The target was a helix-turn-helix transcriptional regulator from Actinomycetes.

Target sequence: MVPINELTAAAVRDAKKAAGATIESLSDATGIPTSTLKRRLNGQVSFGLDQIVLIASALDVPFEQLIPTSDALTRSAA

Starting minibinder sequence: PSLKAVRESKEVLKILEEIEGKLPDYKEMGELISGMIILLKEYIKGIEAEKARRQLISISLYAIDMVAVSKDLPEEIKDEIRKAHEKLMKVLLQ

This is the structural model for those sequences.
Amino acid sequence: MVPINELTAAAVRDAKKAAGATIESLSDATGIPTSTLKRRLNGQVSFGLDQIVLIASALDVPFEQLIPTSDALTRSAA
Amino acid sequence: PSLKAVRESKEVLKILEEIEGKLPDYKEMGELISGMIILLKEYIKGIEAEKARRQLISISLYAIDMVAVSKDLPEEIKDEIRKAHEKLMKVLLQ
């Protein structure tokens, strides 16, 4: 089963690519250091939910696009 | 947002900040509440308020899902999050 942090990392990578953002531009827009972004984007460490909110705003995508849906969360917890 | 919505949002903001202060040992819920605070401040400022509103709805629903599956959160804190969710939805969905 794919861990939630890997699903989120893949979603952020896809959204970043679609927006044409670089790690540096995303860092500037969110205030998250580039080293922190790199570790989370490659799946080494999970994103904090506060970081996902900042990223969603910077990339102009819905928050739910970057995290598991409520259905997936409920199913996973079961 | 209307002047009434701004006033009510500021009331919810104070509640969320109090809840956040009770969550240092509950990392994921604390981070989610912090995210809600960030977006609610943006909603109050009125800059891209409709975007903030939609994201706040999604995040608040996610917070309620986390409350529902949590075995570690004290019931008092769960009740506070549920109340904050209800107040927030009334502001955002009116």

All structures and binding effects described here were predicted by computation, and none was measured.

In the first trial, predicted binding after the binder swap E28->M was about on par with that of the starting design. E28, on helix 2, had only grazed target L49, whereas methionine lay against target L73 and A77. Binder Y62 also gained contact with target S70, and binder V69 with target T74. The added packing brought no clear advantage, and the swap was not kept.

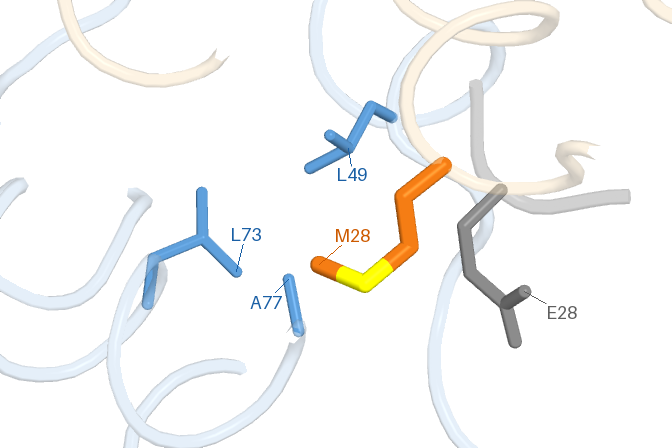
E28->M near target L49, L73 and A77, with the old side chain in gray, the new one in orange and target residues in blue. The close-ups each come from a single predicted structure, whose polar contacts are dashed; the description keeps to bonds found in a majority of the models.

For Y62->W, the model indicated impaired binding to the target. Y62, on binder helix 3, had rested on a hydrophobic patch formed by target F63, I67 and L73. The variant could not be placed reliably, but the larger indole ring may have fitted this patch poorly. Tyrosine was retained.

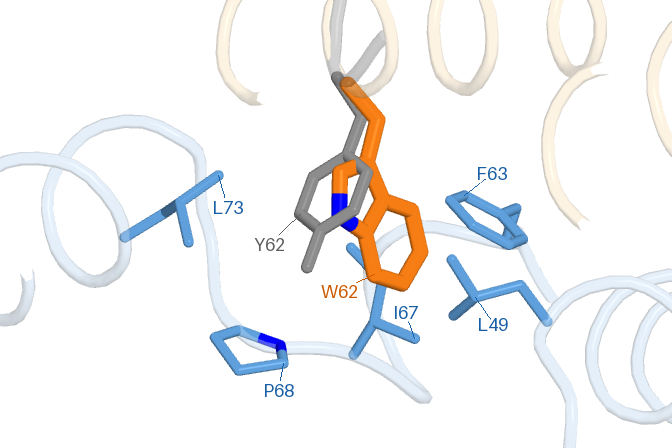
Y62->W laid onto the earlier design's pose, with target F63, I67 and L73.

Introduced together into the starting design, I38->E and K51->Q were predicted to loosen binding. On binder helix 2, I38 had lightly touched target L54. On helix 3, K51 had formed a hydrogen bond to the backbone of target S57 and a salt bridge with target D60. Either a new charge beside a leucine or the loss of the salt bridge could have been responsible, and both swaps were dropped.

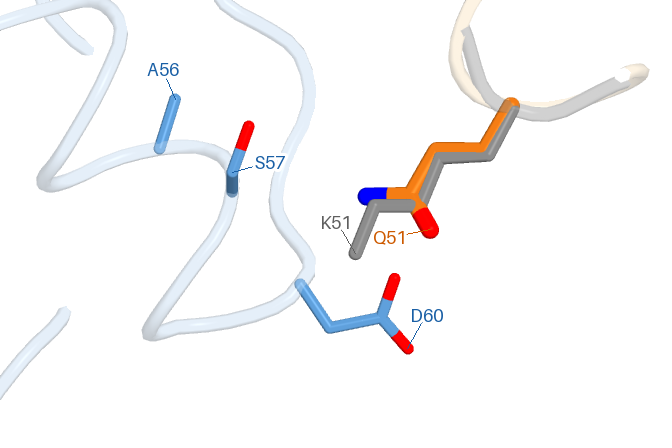
K51->Q overlaid on the earlier pose, beside target A56, S57 and D60.

With L32->Y, the target was expected to be held more weakly. L32, on binder helix 2, had made a nonpolar contact with target L49. No dependable bound structure emerged for the tyrosine variant, whose rigid ring and polar hydroxyl may have been hard to accommodate there. Leucine stayed.

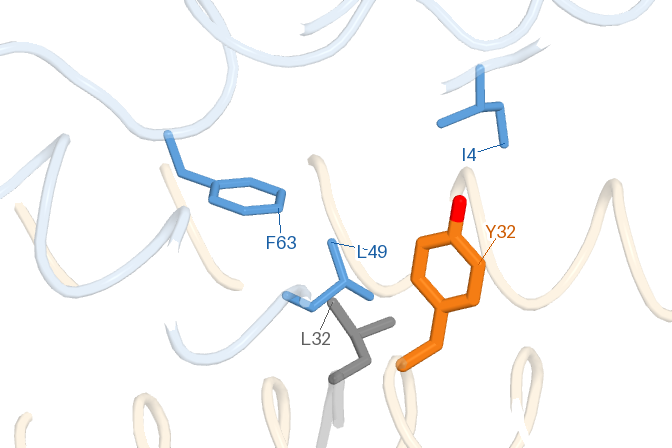
L32->Y with target I4, L49 and F63.

Compared with the starting design, the Q55->Y variant ranked lower for predicted binding. Q55, on binder helix 3, had hydrogen-bonded to the backbone of target V61 and leaned against target F63. Tyrosine removed the amide and added bulk close to the target's main chain, where room was probably limited. The swap was set aside.

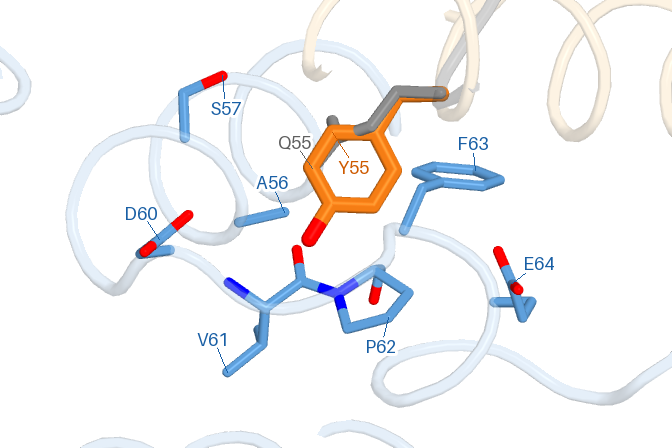
Q55->Y superimposed on the earlier pose, with target S57, V61 and F63.

Computed binding after E31->T was worse than that of the starting design, which remained the best design so far. E31, on binder helix 2, had contacted target G48 and L49 and hydrogen-bonded to the L49 backbone, although it lay near the like charge of target D50. Threonine would have relieved that repulsion, but was probably too short to reach the backbone.

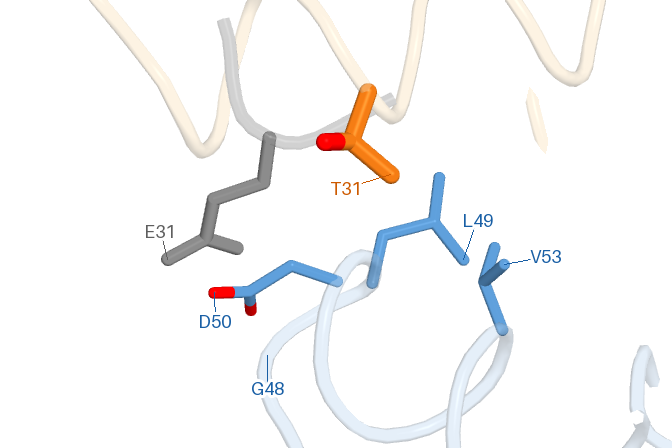
E31->T beside target G48, L49 and D50.

For S34->K combined with Q55->A, the model indicated improved binding. S34, on binder helix 2, had scarcely reached target D50, while the longer, positively charged lysine lay against it and formed a salt bridge. On helix 3, alanine gave up the glutamine's contacts with target V61 and F63 and sat against target S57.

The binder also shifted on the target. Its L39 gained contact with target L54 and S57, its R54 replaced its K51 as the salt-bridge partner of target D60, and its E31 lost contact with target G48. The new charge pair and a closer fit around alanine may both have helped, but their effects were not separated. This variant became the best design so far.

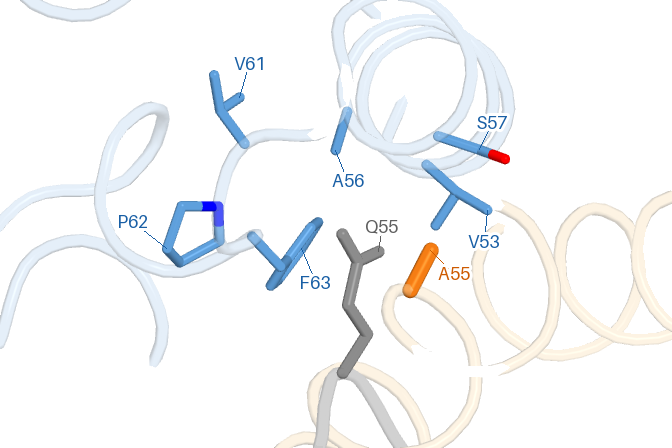
Q55->A with target S57, V61 and F63.

Built into this new background, I59->H was predicted to loosen binding greatly. I59, on binder helix 3, had nestled against target V53 and F63. The variant had no trustworthy bound arrangement, possibly because a polar imidazole ring lacked hydrogen-bond partners among these nonpolar side chains. The swap was rejected.

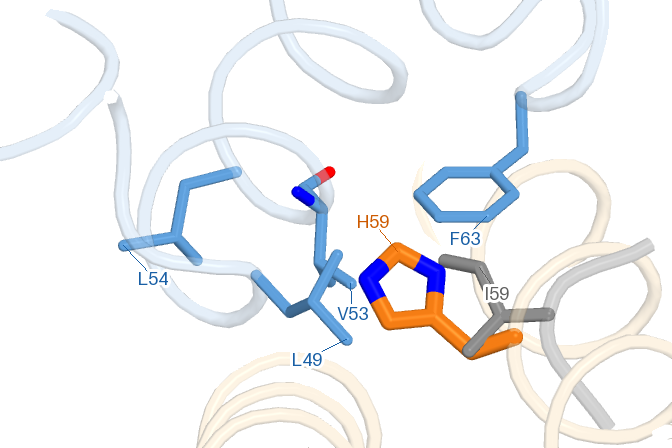
I59->H laid onto the earlier pose, near target V53 and F63.

With both L39->Y and I59->L, the binder was expected to hold the target far more weakly. L39, on binder helix 2, had fitted against target V53, L54 and S57, and binder I59 against target V53 and F63. Tyrosine may have overfilled the first site, or leucine's different branching may have disturbed the second. Neither was tested alone or carried forward.

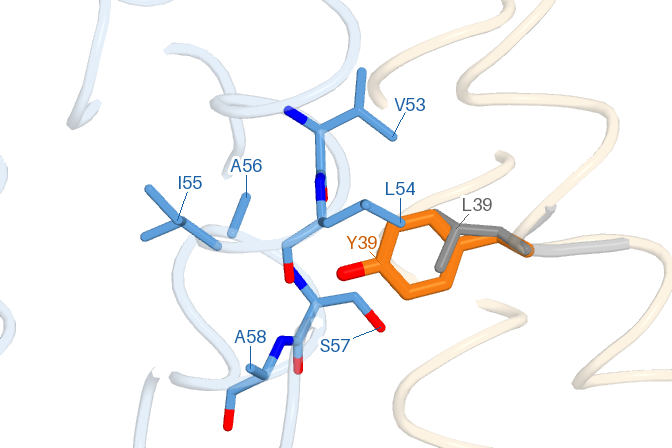
L39->Y overlaid on the earlier pose, with target V53, L54 and S57.

Against the best design so far, the variant carrying K51->Q and A55->Q ranked lower for modelled binding. On binder helix 3, K51 had been touching target D60, and A55 target S57. The pair removed a positive charge near the aspartate and restored a longer side chain where alanine had sat close to the target. Either change might explain the decline, and neither was kept.

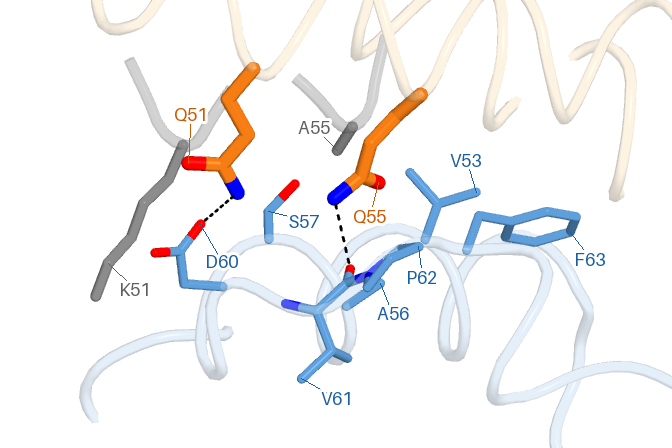
A55->Q and K51->Q with target S57, D60 and F63.

Predicted binding after R54->Y was far worse than that of the best design so far. R54, on binder helix 3, had supplied the salt bridge to target D60 since the shift in pose. A neutral tyrosine could not replace that pairing, which suggested that the charge mattered, although the ring's shape may also have interfered. Arginine was retained.

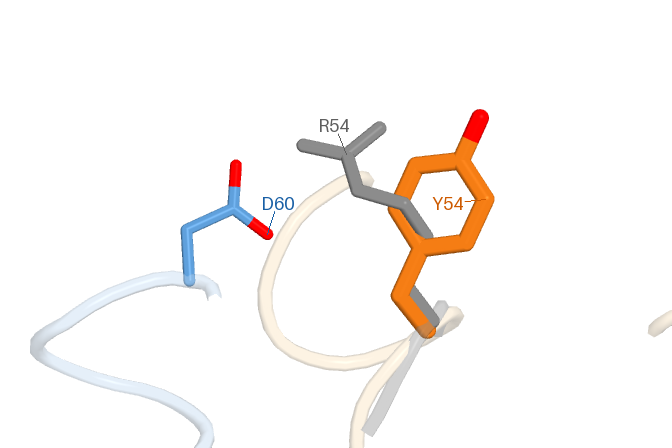
R54->Y superimposed on the earlier pose, next to target D60.

For K78->L, the model indicated severely impaired binding, and the swap was discarded. K78 lay on binder helix 4 and had no persistent contact with the target, so the interface contacts did not explain this result.

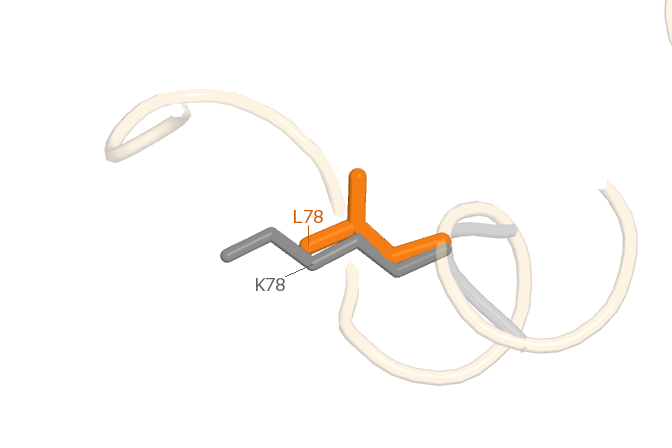
K78->L laid onto the earlier pose, with no target residue close enough to be drawn.

Engineered into the best design so far, E42->R was predicted to tighten binding. E42, on binder helix 2, had made no lasting contact with the target, whereas arginine hydrogen-bonded to the backbone of target A29 and T30. Its long side chain can donate hydrogen bonds to carbonyl oxygens, which a carboxylate cannot, and this probably extended the interface. The swap was carried forward alongside S34->K and Q55->A.

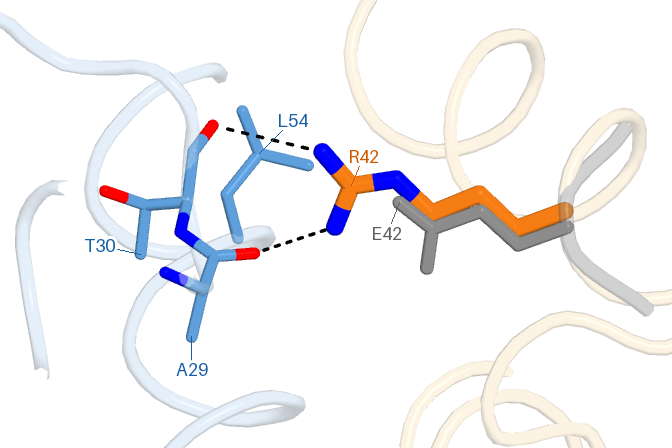
E42->R with target A29, T30 and L54.

With V69->I, the target was expected to be held about equally tightly. V69, on binder helix 3, had only brushed target T74, and isoleucine made no consistent contact despite its extra carbon. The position appeared too peripheral for so small a change to matter, and valine stayed.

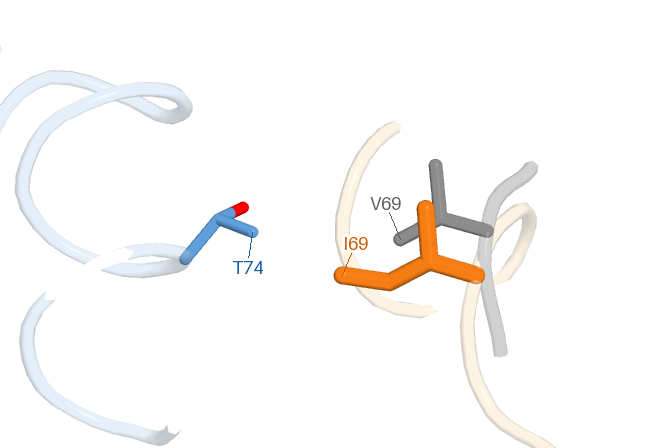
V69->I near target T74.

Benchmarked against the best design so far, the variant with L39->M and K51->E ranked far lower for predicted binding. Methionine replaced the binder leucine seated on target V53, L54 and S57, while glutamate put a negative charge where lysine had touched target D60. Repulsion from the aspartate was a plausible cause, but poorer packing by the flexible methionine could not be excluded. Both swaps were dropped.

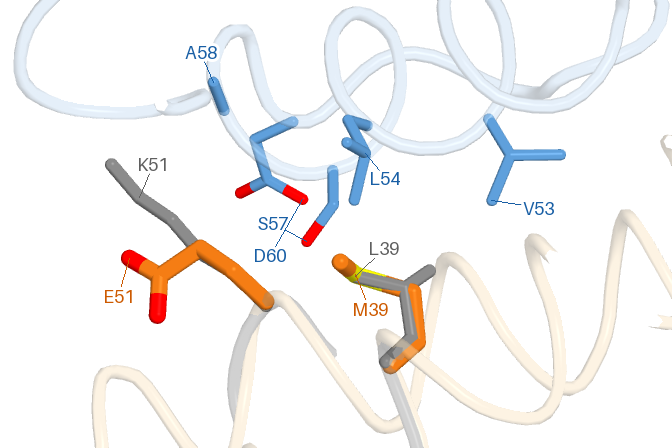
L39->M and K51->E overlaid on the earlier pose, with target V53, L54, S57 and D60.

Modelled binding after S58->L was far worse than that of the best design so far. S58, on binder helix 3, had hydrogen-bonded to the backbone of target F63. Leucine had no hydroxyl to offer and was probably too large to sit so near the target's main chain, although the variant yielded no reliable complex to confirm this. Serine was kept.

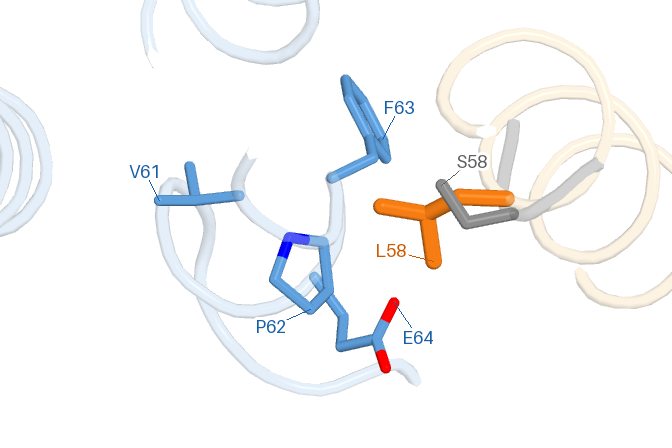
S58->L superimposed on the earlier pose, with target P62, F63 and E64.

For E28->Y together with L32->F, the model indicated greatly impaired binding, and neither swap was adopted. On binder helix 2, E28 had by then been resting against target L49, and L32 against target F63. The aromatic rings may have crowded this end of the interface. That reading agreed with the earlier L32->Y result, but the contribution of each swap remained unknown.

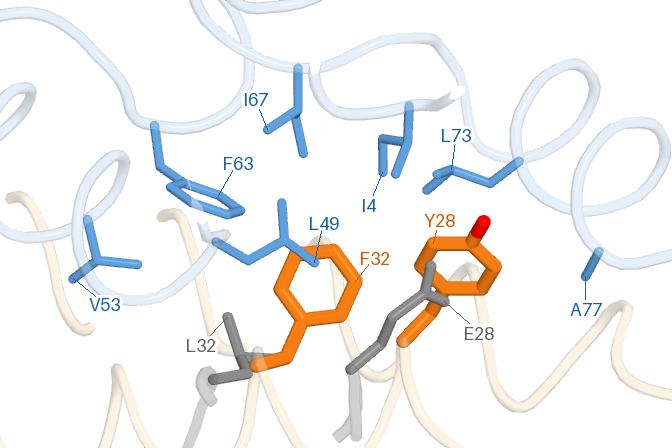
L32->F and E28->Y with target L49, F63 and L73.

Introduced into the best design so far, I59->T was predicted to tighten binding greatly, and it was kept. Threonine touched target V53 and F63, as isoleucine had. Elsewhere, binder E31 gained a backbone-to-backbone hydrogen bond with target D50, binder L32 regained contact with target L49, and the backbone of binder K51 hydrogen-bonded to target S57. Threonine is beta-branched like isoleucine but smaller, so it may have preserved the local fit while letting both helices settle closer. Since the polar histidine had fared poorly here, size and shape seemed a likelier explanation than polarity.

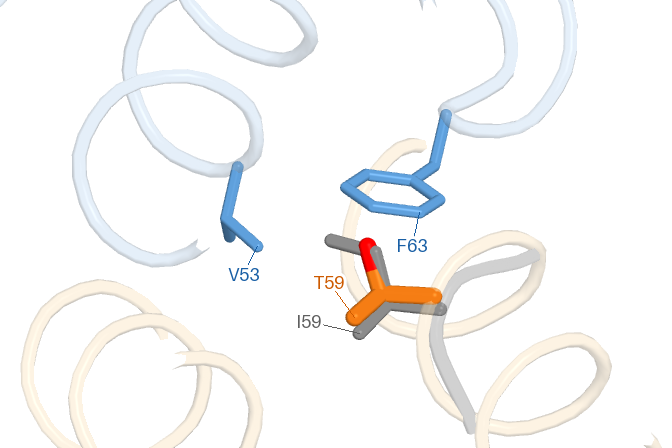
I59->T with target V53 and F63.

The best design overall carried S34->K, E42->R, Q55->A and I59->T. It ranked far above the starting design for predicted binding, and its interface was modelled with confidence.

Final sequence: PSLKAVRESKEVLKILEEIEGKLPDYKEMGELIKGMIILLKRYIKGIEAEKARRALISTSLYAIDMVAVSKDLPEEIKDEIRKAHEKLMKVLLQ

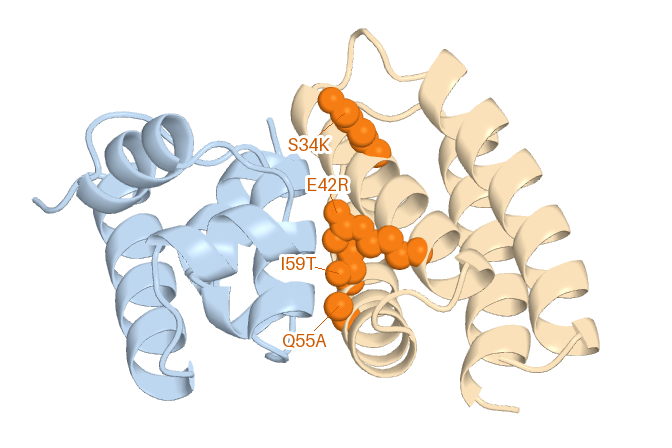
The whole final complex, with the target in pale blue, the binder in pale orange and the side chains that differ from the start as orange spheres.

Overall, the predictions favored a binder whose helices 2 and 3 covered the target's hydrophobic L49, V53, L54, F63 and I67. That cover came largely from aliphatic side chains at binder positions 32, 38 and 39 and a tyrosine at 62. Small residues were preferred along the middle of helix 3: a hydrogen-bonding serine at 58, a beta-branched threonine at 59 and, on the evidence of paired swaps, alanine at 55. Around this core, the favored design set positive charges near the target's aspartates, with binder K34 at target D50 and binder R54 and K51 at target D60. Long polar side chains reached the target's backbone, binder E31 at target L49 and binder R42 at target A29 and T30.

The predictions disfavored bulkier side chains at binder positions 32, 55, 58 and 62, histidine at 59, threonine at 31 and tyrosine in place of R54, as well as leucine at the noncontacting position 78. Replacements of binder I38, L39 and K51 also fared poorly, though they were tested only in pairs. Modest hydrophobic additions at the binder's periphery, methionine at 28 or isoleucine at 69, offered no clear predicted gain.